# Designing a nanobody against a Streptomyces transcriptional regulator

The surface this nanobody covers includes a helical stretch rich in arginines and aliphatic side chains, strands carrying a tyrosine and a threonine, and neighboring loops. It belongs to our target, a transcriptional regulator from an unclassified Streptomyces. Nothing here is measured: all structures and binding outcomes are computational predictions.

Target sequence: MQRLLDAWSPRPGYIRDRHWNFTDINEAARIVFGYGDSDHNCMVSFFTNVRYRVLQRHWADTAPDVIAGFRADAARYPEDPGFDRIAEELAQSSPEFAGLWDRHDVAEHTSAVKAVYHPEAGTLVFDATLLPLPELPGHHLILHNPRPSTDTQERLEQLMGTHSLVVSHPG

Starting nanobody: QVQLQESGGGLVQAGGSLRLSCVASGRTISDLLNVWFRQAPGKERKFVAAISPGGTFYAESVKGRFTISRDNAKNTVHLQMNSLKPEDTAVYYCHSPDLRTDEQYWGKGTQVTVSS

Predicted structure:
Amino acid sequence: MQRLLDAWSPRPGYIRDRHWNFTDINEAARIVFGYGDSDHNCMVSFFTNVRYRVLQRHWADTAPDVIAGFRADAARYPEDPGFDRIAEELAQSSPEFAGLWDRHDVAEHTSAVKAVYHPEAGTLVFDATLLPLPELPGHHLILHNPRPSTDTQERLEQLMGTHSLVVSHPG
Amino acid sequence: QVQLQESGGGLVQAGGSLRLSCVASGRTISDLLNVWFRQAPGKERKFVAAISPGGTFYAESVKGRFTISRDNAKNTVHLQMNSLKPEDTAVYYCHSPDLRTDEQYWGKGTQVTVSS
């Protein structure tokens, strides 16, 4: 799976398990969204990754949809305590999450527009597609395609070209 | 016609403080992303800080010393710069990207010079 995601470059992609833990993330997703070694779960990172939270388009308006999606996935596994455990831990550290989680909204989504600001590349706008993986029940592949009506493809290629050449030691 | 105008730059000794302002016209800045960049002579423009409804985010080199804030009544973004160092010397730019489109709005910049 990591080889498939690396071949998707320069476009961002990642795989998450049934509890939304990241199982695989390509370099483009790390650079574009600011995911680092402390980012282990897609829902948790949405609320706690400060760079992602601040630089994402309409974060406050999107947050209810993220929670509703997680709750929809939880509903498919009603006897799995892992979903409530993740939600309870996040609610203790995020008042925004706790307030939204208490609404009990449920919604399913298969695609979305994702717009983020990158400090080096500027505005990047993607069409995000969510694909279930039949051979890994509960896992989803999330693929991001630059939106054609924007400069995103060119900006992304330039950004990834710069970072792919950074393999050096001081000196 | 969106315009951004920075002010508050100047000459200050190391360890001192300055407060930059960016006044927006032709666009309401509340609930939007607003960013400060800086450019030292002969160097590329670098991210300093950002503010949006999601909170605030800082470059590591300024974290703990600089504070970005917004005054919605005056349609103004501020950058409070404390404990200034000579390496903070740069032209500081206000930036307001439109995350729905490719439109980019930049101010003309304000010079900050920190002497040792």

Numbering runs sequentially along each chain, not by an antibody scheme. At the start, the binder's CDR2 loop meets the target helix through S52, G54 and F57. Binder L33, F37, H95 and P97 gather around target Y117, while CDR3 also reaches target R57, T123 and D151. Mutations always refer to the binder, and each mutant is made from the best design so far.

1. For the binder carrying F57G and L99M, predicted association is strongly disfavored relative to the starting design. Originally, F57 rests against target V50, R51, V54 and L55, and L99 against target R57, Y117 and T123. The mutant cannot be placed reliably, so its contacts are unknown. Removing a whole aromatic ring seems the likelier cause, since methionine preserves much of leucine's character.

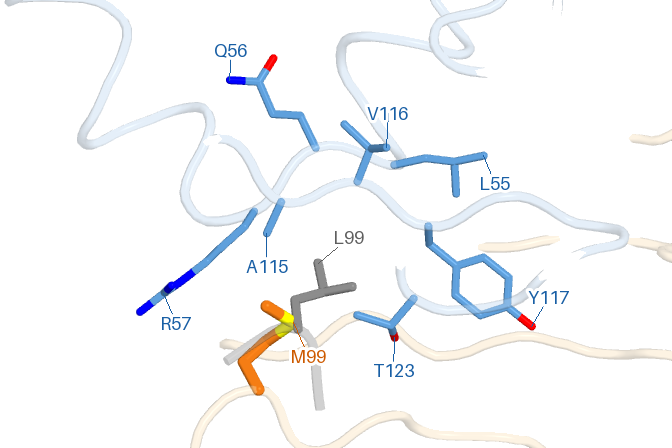
L99M, overlaid on the earlier pose near target R57, Y117 and T123, with the old side chain gray, the new one orange and target residues blue. Here and below, any dashes link polar atoms that lie close in one sampled model; the text follows the consensus of the predictions, so the two can differ.

2. The G55K and F57S mutant, set against the starting design, is a far weaker predicted binder. Binder G55 only grazes target V54 beforehand, whereas F57 covers the helix. No dependable binding position emerges afterward. A small, polar serine is probably a poor substitute for the ring, though the lysine also adds positive charge near an arginine-rich surface.

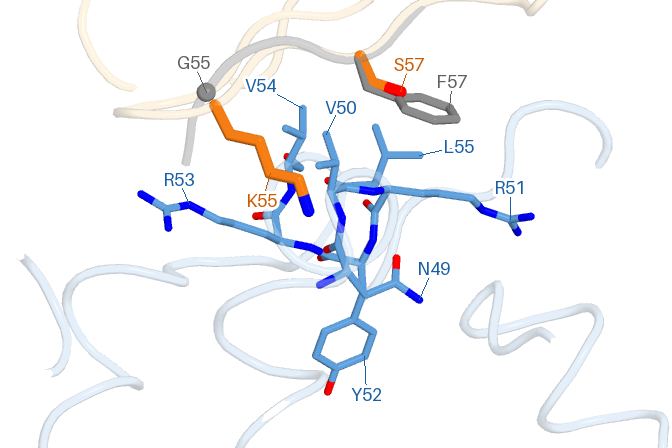
G55K and F57S, overlaid on the earlier pose beside target V50, R51, R53, V54 and L55.

3. Here G55Y and D102T are being evaluated, and the result is a much looser predicted binder than the start. D102 originally touches target T150 and hydrogen-bonds to the backbone of target D151, despite their like charges. The new complex is too uncertain to interpret. Threonine should remove that repulsion, so suspicion falls on the tyrosine, which may not fit where glycine lets CDR2 turn.

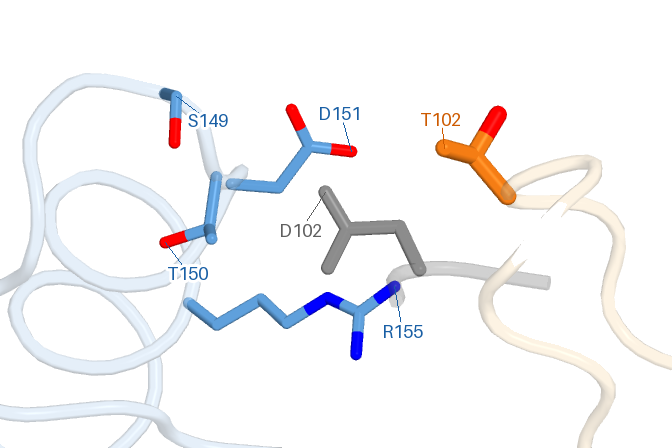
D102T, overlaid on the earlier pose near target S149, T150, D151 and R155.

4. With F57L and D98S, predicted binding deteriorates sharply relative to the start. D98 has only a glancing contact with target T123, and the mutant has no trustworthy placement. Leucine keeps position 57 hydrophobic but may not cover the helix as a flat ring does. An effect of D98S on the shape of CDR3 is also possible.

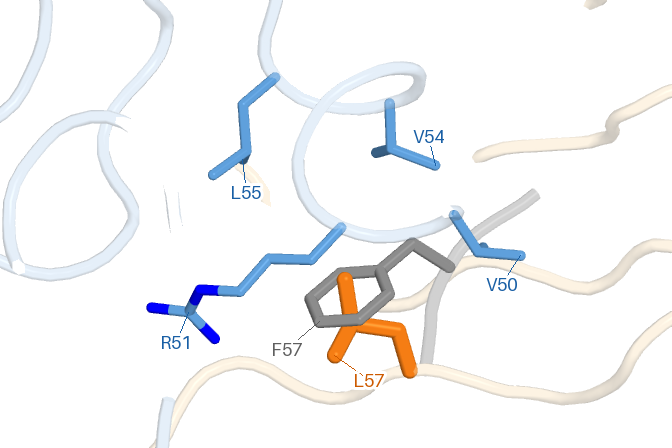
F57L beside target V50, R51, V54 and L55.

5. What L33A and G54Y do is greatly reduce predicted binding. Before, L33 bridges target L55 and Y117, and the G54 backbone hydrogen-bonds to target R53. The mutant docks differently: A33 touches target V54, while Y54 lies against target T48 and R53 and hydrogen-bonds to R53 and E96. These new contacts apparently cannot make up for losing the original arrangement.

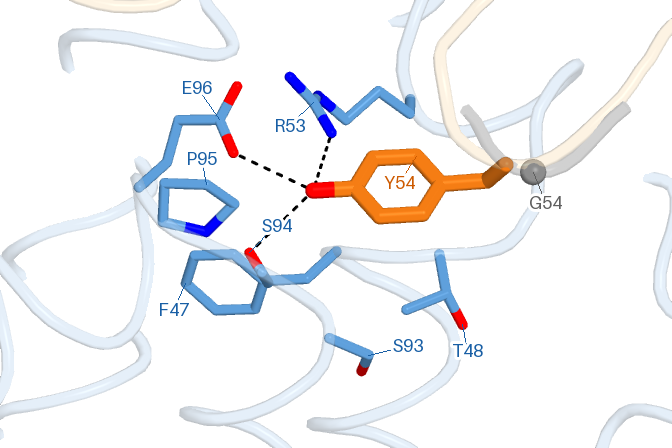
G54Y near target T48, R53 and E96, with the old binder overlaid on the new pose.

6. S52T and G54Q push predicted binding steeply downward. In the starting design, S52 sits against target V54 and hydrogen-bonds to its backbone, next to the bond between binder G54 and target R53. The mutant's position is unresolved. Threonine keeps a hydroxyl, but its extra methyl group, or the long glutamine, could crowd this close approach.

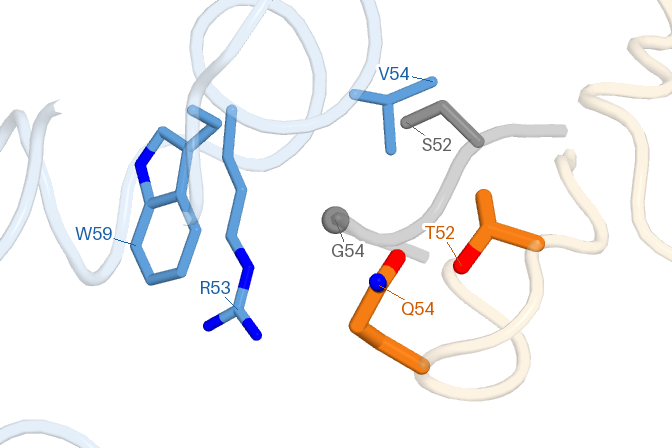
S52T and G54Q beside target R53, V54 and W59.

7. For the binder carrying F57E and Q104L, computed association is heavily disfavored relative to the start. The mutations remove both the ring covering the target helix and the amide that hydrogen-bonds to target T123, and no reliable complex results. A carboxylate might pair with target R51, but is likely to be costly against target V50, V54 and L55.

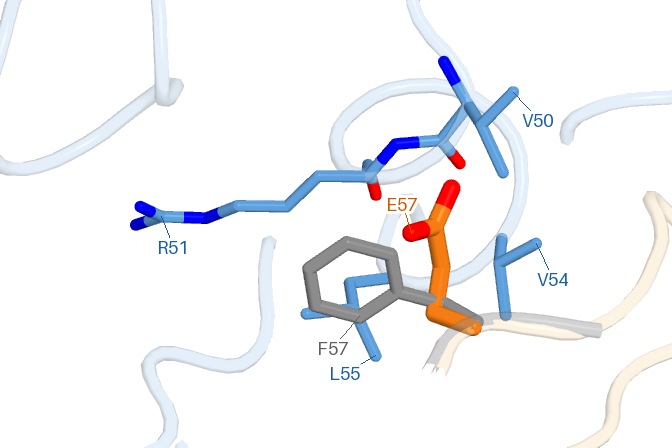
F57E, overlaid on the earlier pose beside target V50, R51, V54 and L55.

8. The S52R and G54R mutant is a much weaker predicted binder than the start. Binder R52 still hydrogen-bonds to the backbone of target V54, but binder R54 loses glycine's bond to target R53 and finds no lasting partner. The nanobody shifts: L33 trades target L55 and Y117 for V54, F37 leaves target Y117, and binder F47 meets target V50 and R51. Long cationic side chains plausibly fit poorly beside an already positive helix.

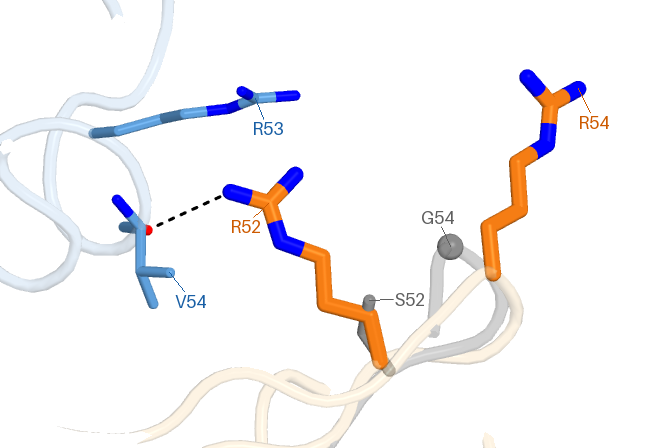
S52R and G54R near target R53 and V54, with the old binder overlaid on the new pose.

9. Next come G54D and L99H, and the resulting binder is predicted to be far looser than the start. Its placement is too uncertain to tell whether position 54 still bonds to target R53, or position 99 still reaches target R57, Y117 and T123. An acid near an arginine sounds attractive, but the contacts leave this result unexplained.

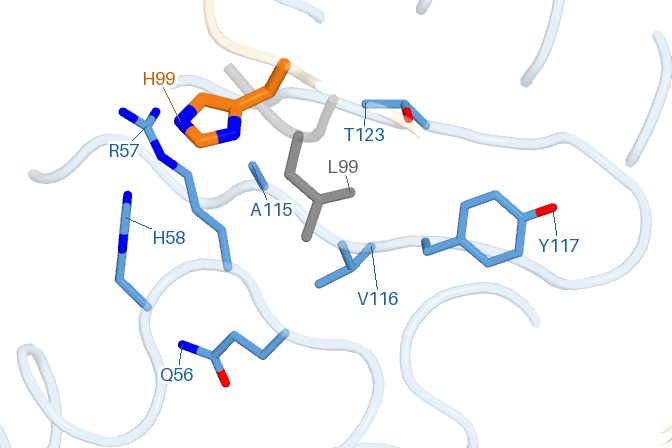
L99H, overlaid on the earlier pose near target R57, H58, Y117 and T123.

10. With G54V and L99E, predicted binding improves relative to the start. Binder V54 keeps the backbone bond to target R53 and now also nestles against target R53 and W59. E99 gives up leucine's contacts with target Y117 and T123, forming a salt bridge with target R57 and a hydrogen bond to H58. Elsewhere, binder V35 gains target Y117, while F37 loses target P119 and F57 loses target V50. Added nonpolar contact, charge pairing or both could explain the gain. Both mutations are carried forward.

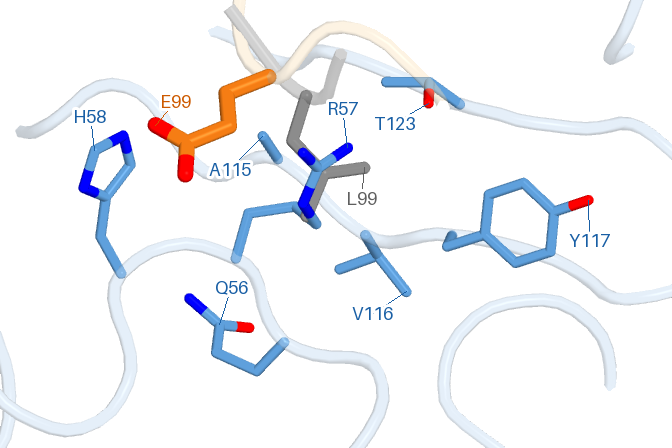
L99E beside target R57, H58, Y117 and T123.

11. What F57Y and E99W do is leave predicted binding about as it was. Y57 touches target R51, V54 and L55, just as phenylalanine does. W99 surrenders the salt bridge and hydrogen bond but spreads across target R57, A115, V116, Y117 and T123, while binder L33 and P97 lose contacts with target R57. Broader coverage may roughly offset the lost polar interactions. Mutant 10 remains the best design so far.

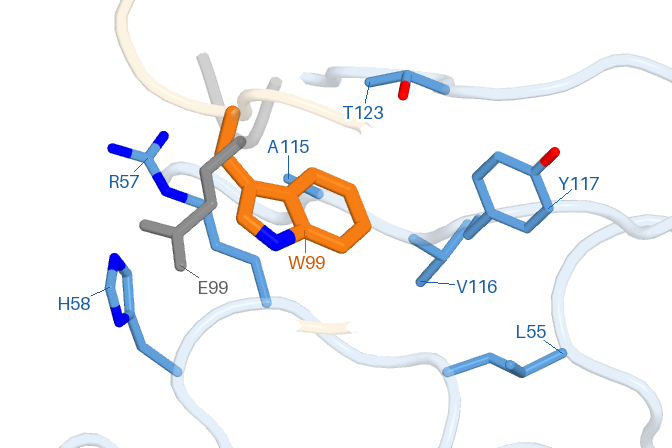
E99W beside target R57, A115, V116, Y117 and T123.

12. F57Y and D102I push predicted binding upward from mutant 10. Y57 keeps the helix contacts and also reaches target V50. D102 had placed a negative charge near target D151, whereas the neutral I102 merely brushes it. Relief of repulsion is a reasonable explanation, although the tyrosine may contribute. Both mutations enter the best design so far.

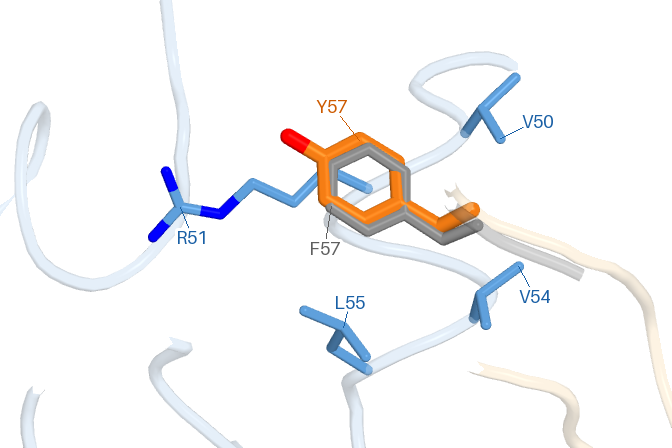
F57Y beside target V50, R51, V54 and L55.

13. For the binder carrying E99W and R100D, predicted association is favored over mutant 12. In that design, E99 offers only a hydrogen bond to target H58, and R100 has no consistent partner. Now W99 lies across target Q56, R57, A115, V116, Y117 and T123, and D100 forms a salt bridge with target R57. Compare mutant 11, where tryptophan arrives without a neighboring acid: the pair here seems to supply coverage and charge pairing together, though the backgrounds also differ at position 102. Both mutations are kept.

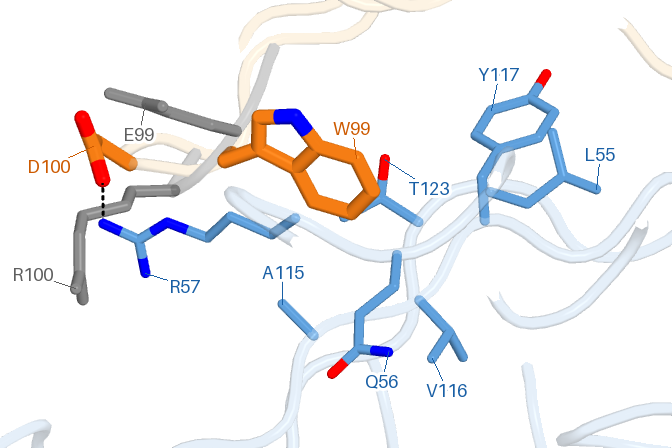
E99W and R100D beside target Q56, R57, A115, V116, Y117 and T123.

14. The T56I and I102G mutant, set against mutant 13, is a roughly equivalent predicted binder. Position 56 skims target V50 and V54 with either side chain, and G102 drops faint contacts with target S149, T150 and D151. Both positions appear peripheral. Binder Q104 gains a hydrogen bond to target T123, while S52 loses its hold on target V54. Neither mutation is kept.

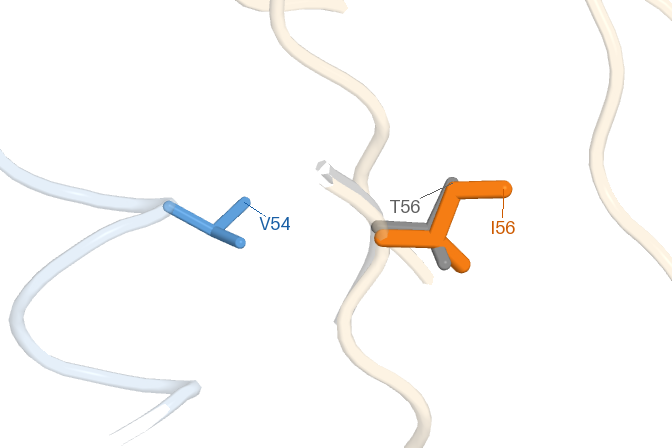
T56I beside target V54.

15. Here L33M and Y57L are being evaluated, and the result is a looser predicted binder than mutant 13. M33 preserves leucine's contacts with target L55 and Y117. L57 retains target R51, V54 and L55 but loses V50, and binder S52 loses its hydrogen bond. As in mutant 4, leucine may be an incomplete replacement for a ring, though a cost from methionine cannot be excluded.

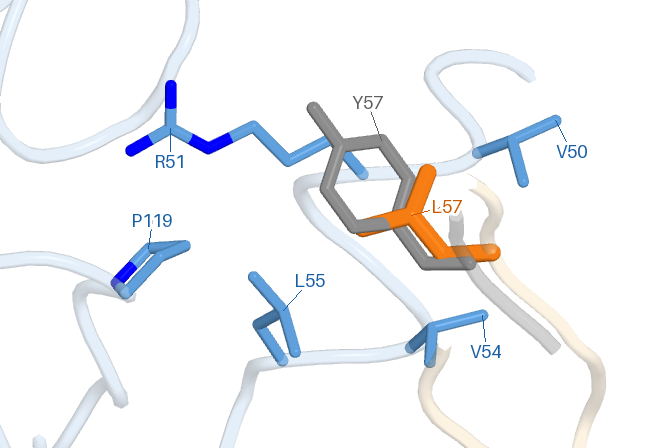
Y57L beside target V50, R51, V54, L55 and P119.

16. With S52D and T56S, predicted binding deteriorates severely relative to mutant 13. Position 52 loses its hydrogen bond and contact with target V54, and position 56 its light touch on target V50 and V54. The nanobody slides: L33 moves from target L55 and Y117 to V54, F37 picks up target L55 and P119, and binder F47 leaves P119. Aspartate probably suits this snug site poorly, being charged and lacking serine's hydrogen-bond donor.

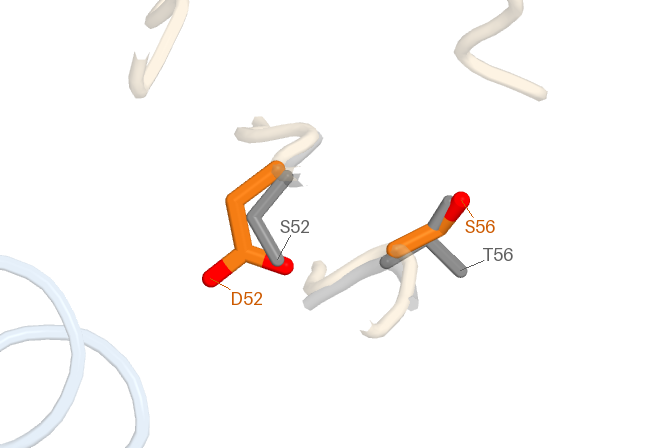
S52D and T56S, with the old binder overlaid on the new pose and no target residue near enough to draw.

17. What Y57A and D100E do is greatly reduce predicted binding relative to mutant 13. E100 maintains the salt bridge with target R57. A57, however, reaches only target V54, abandoning V50, R51 and L55. Binder S52 also lets go of target V54, while F37 gains target P119. Because the charge pair survives, the missing ring is the more likely cause.

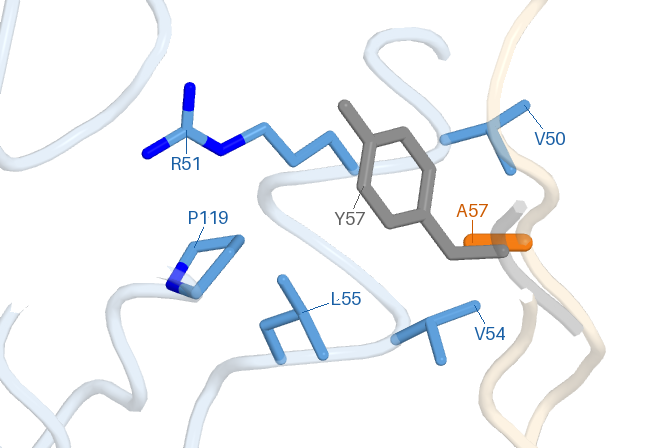
Y57A beside target V50, R51, V54, L55 and P119.

The best design overall is mutant 13, which differs from the start by G54V, F57Y, L99W, R100D and D102I. It is predicted to bind far better than the starting nanobody, and its interface is modelled with confidence.

Final sequence: QVQLQESGGGLVQAGGSLRLSCVASGRTISDLLNVWFRQAPGKERKFVAAISPVGTYYAESVKGRFTISRDNAKNTVHLQMNSLKPEDTAVYYCHSPDWDTIEQYWGKGTQVTVSS

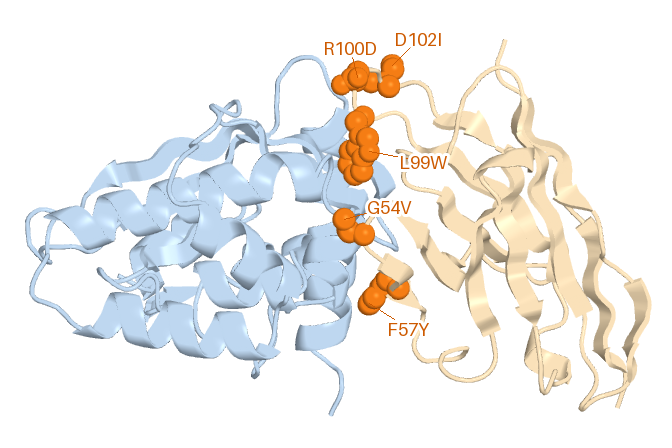
The whole final complex, with the target pale blue, the binder pale orange and side chains that differ from the start as orange spheres.

What does this target want? Mutations always come in pairs here, so preferences at single positions are inferences. Against the target helix, the predictions favor an aromatic ring at binder position 57, a small serine at 52, and a compact valine at 54 that reaches target R53 and W59. Around target Y117, the favored design keeps binder L33, V35, F37, H95 and P97, with binder F47 on target P119. In CDR3, the predictions favor tryptophan at 99 spanning the target's loop and strands, an acid at 100 facing target R57, and a neutral residue at 102 near target D151. They disfavor designs with a non-aromatic residue at 57, alanine at 33, a larger or charged residue at 52, or a long, aromatic or charged one at 54.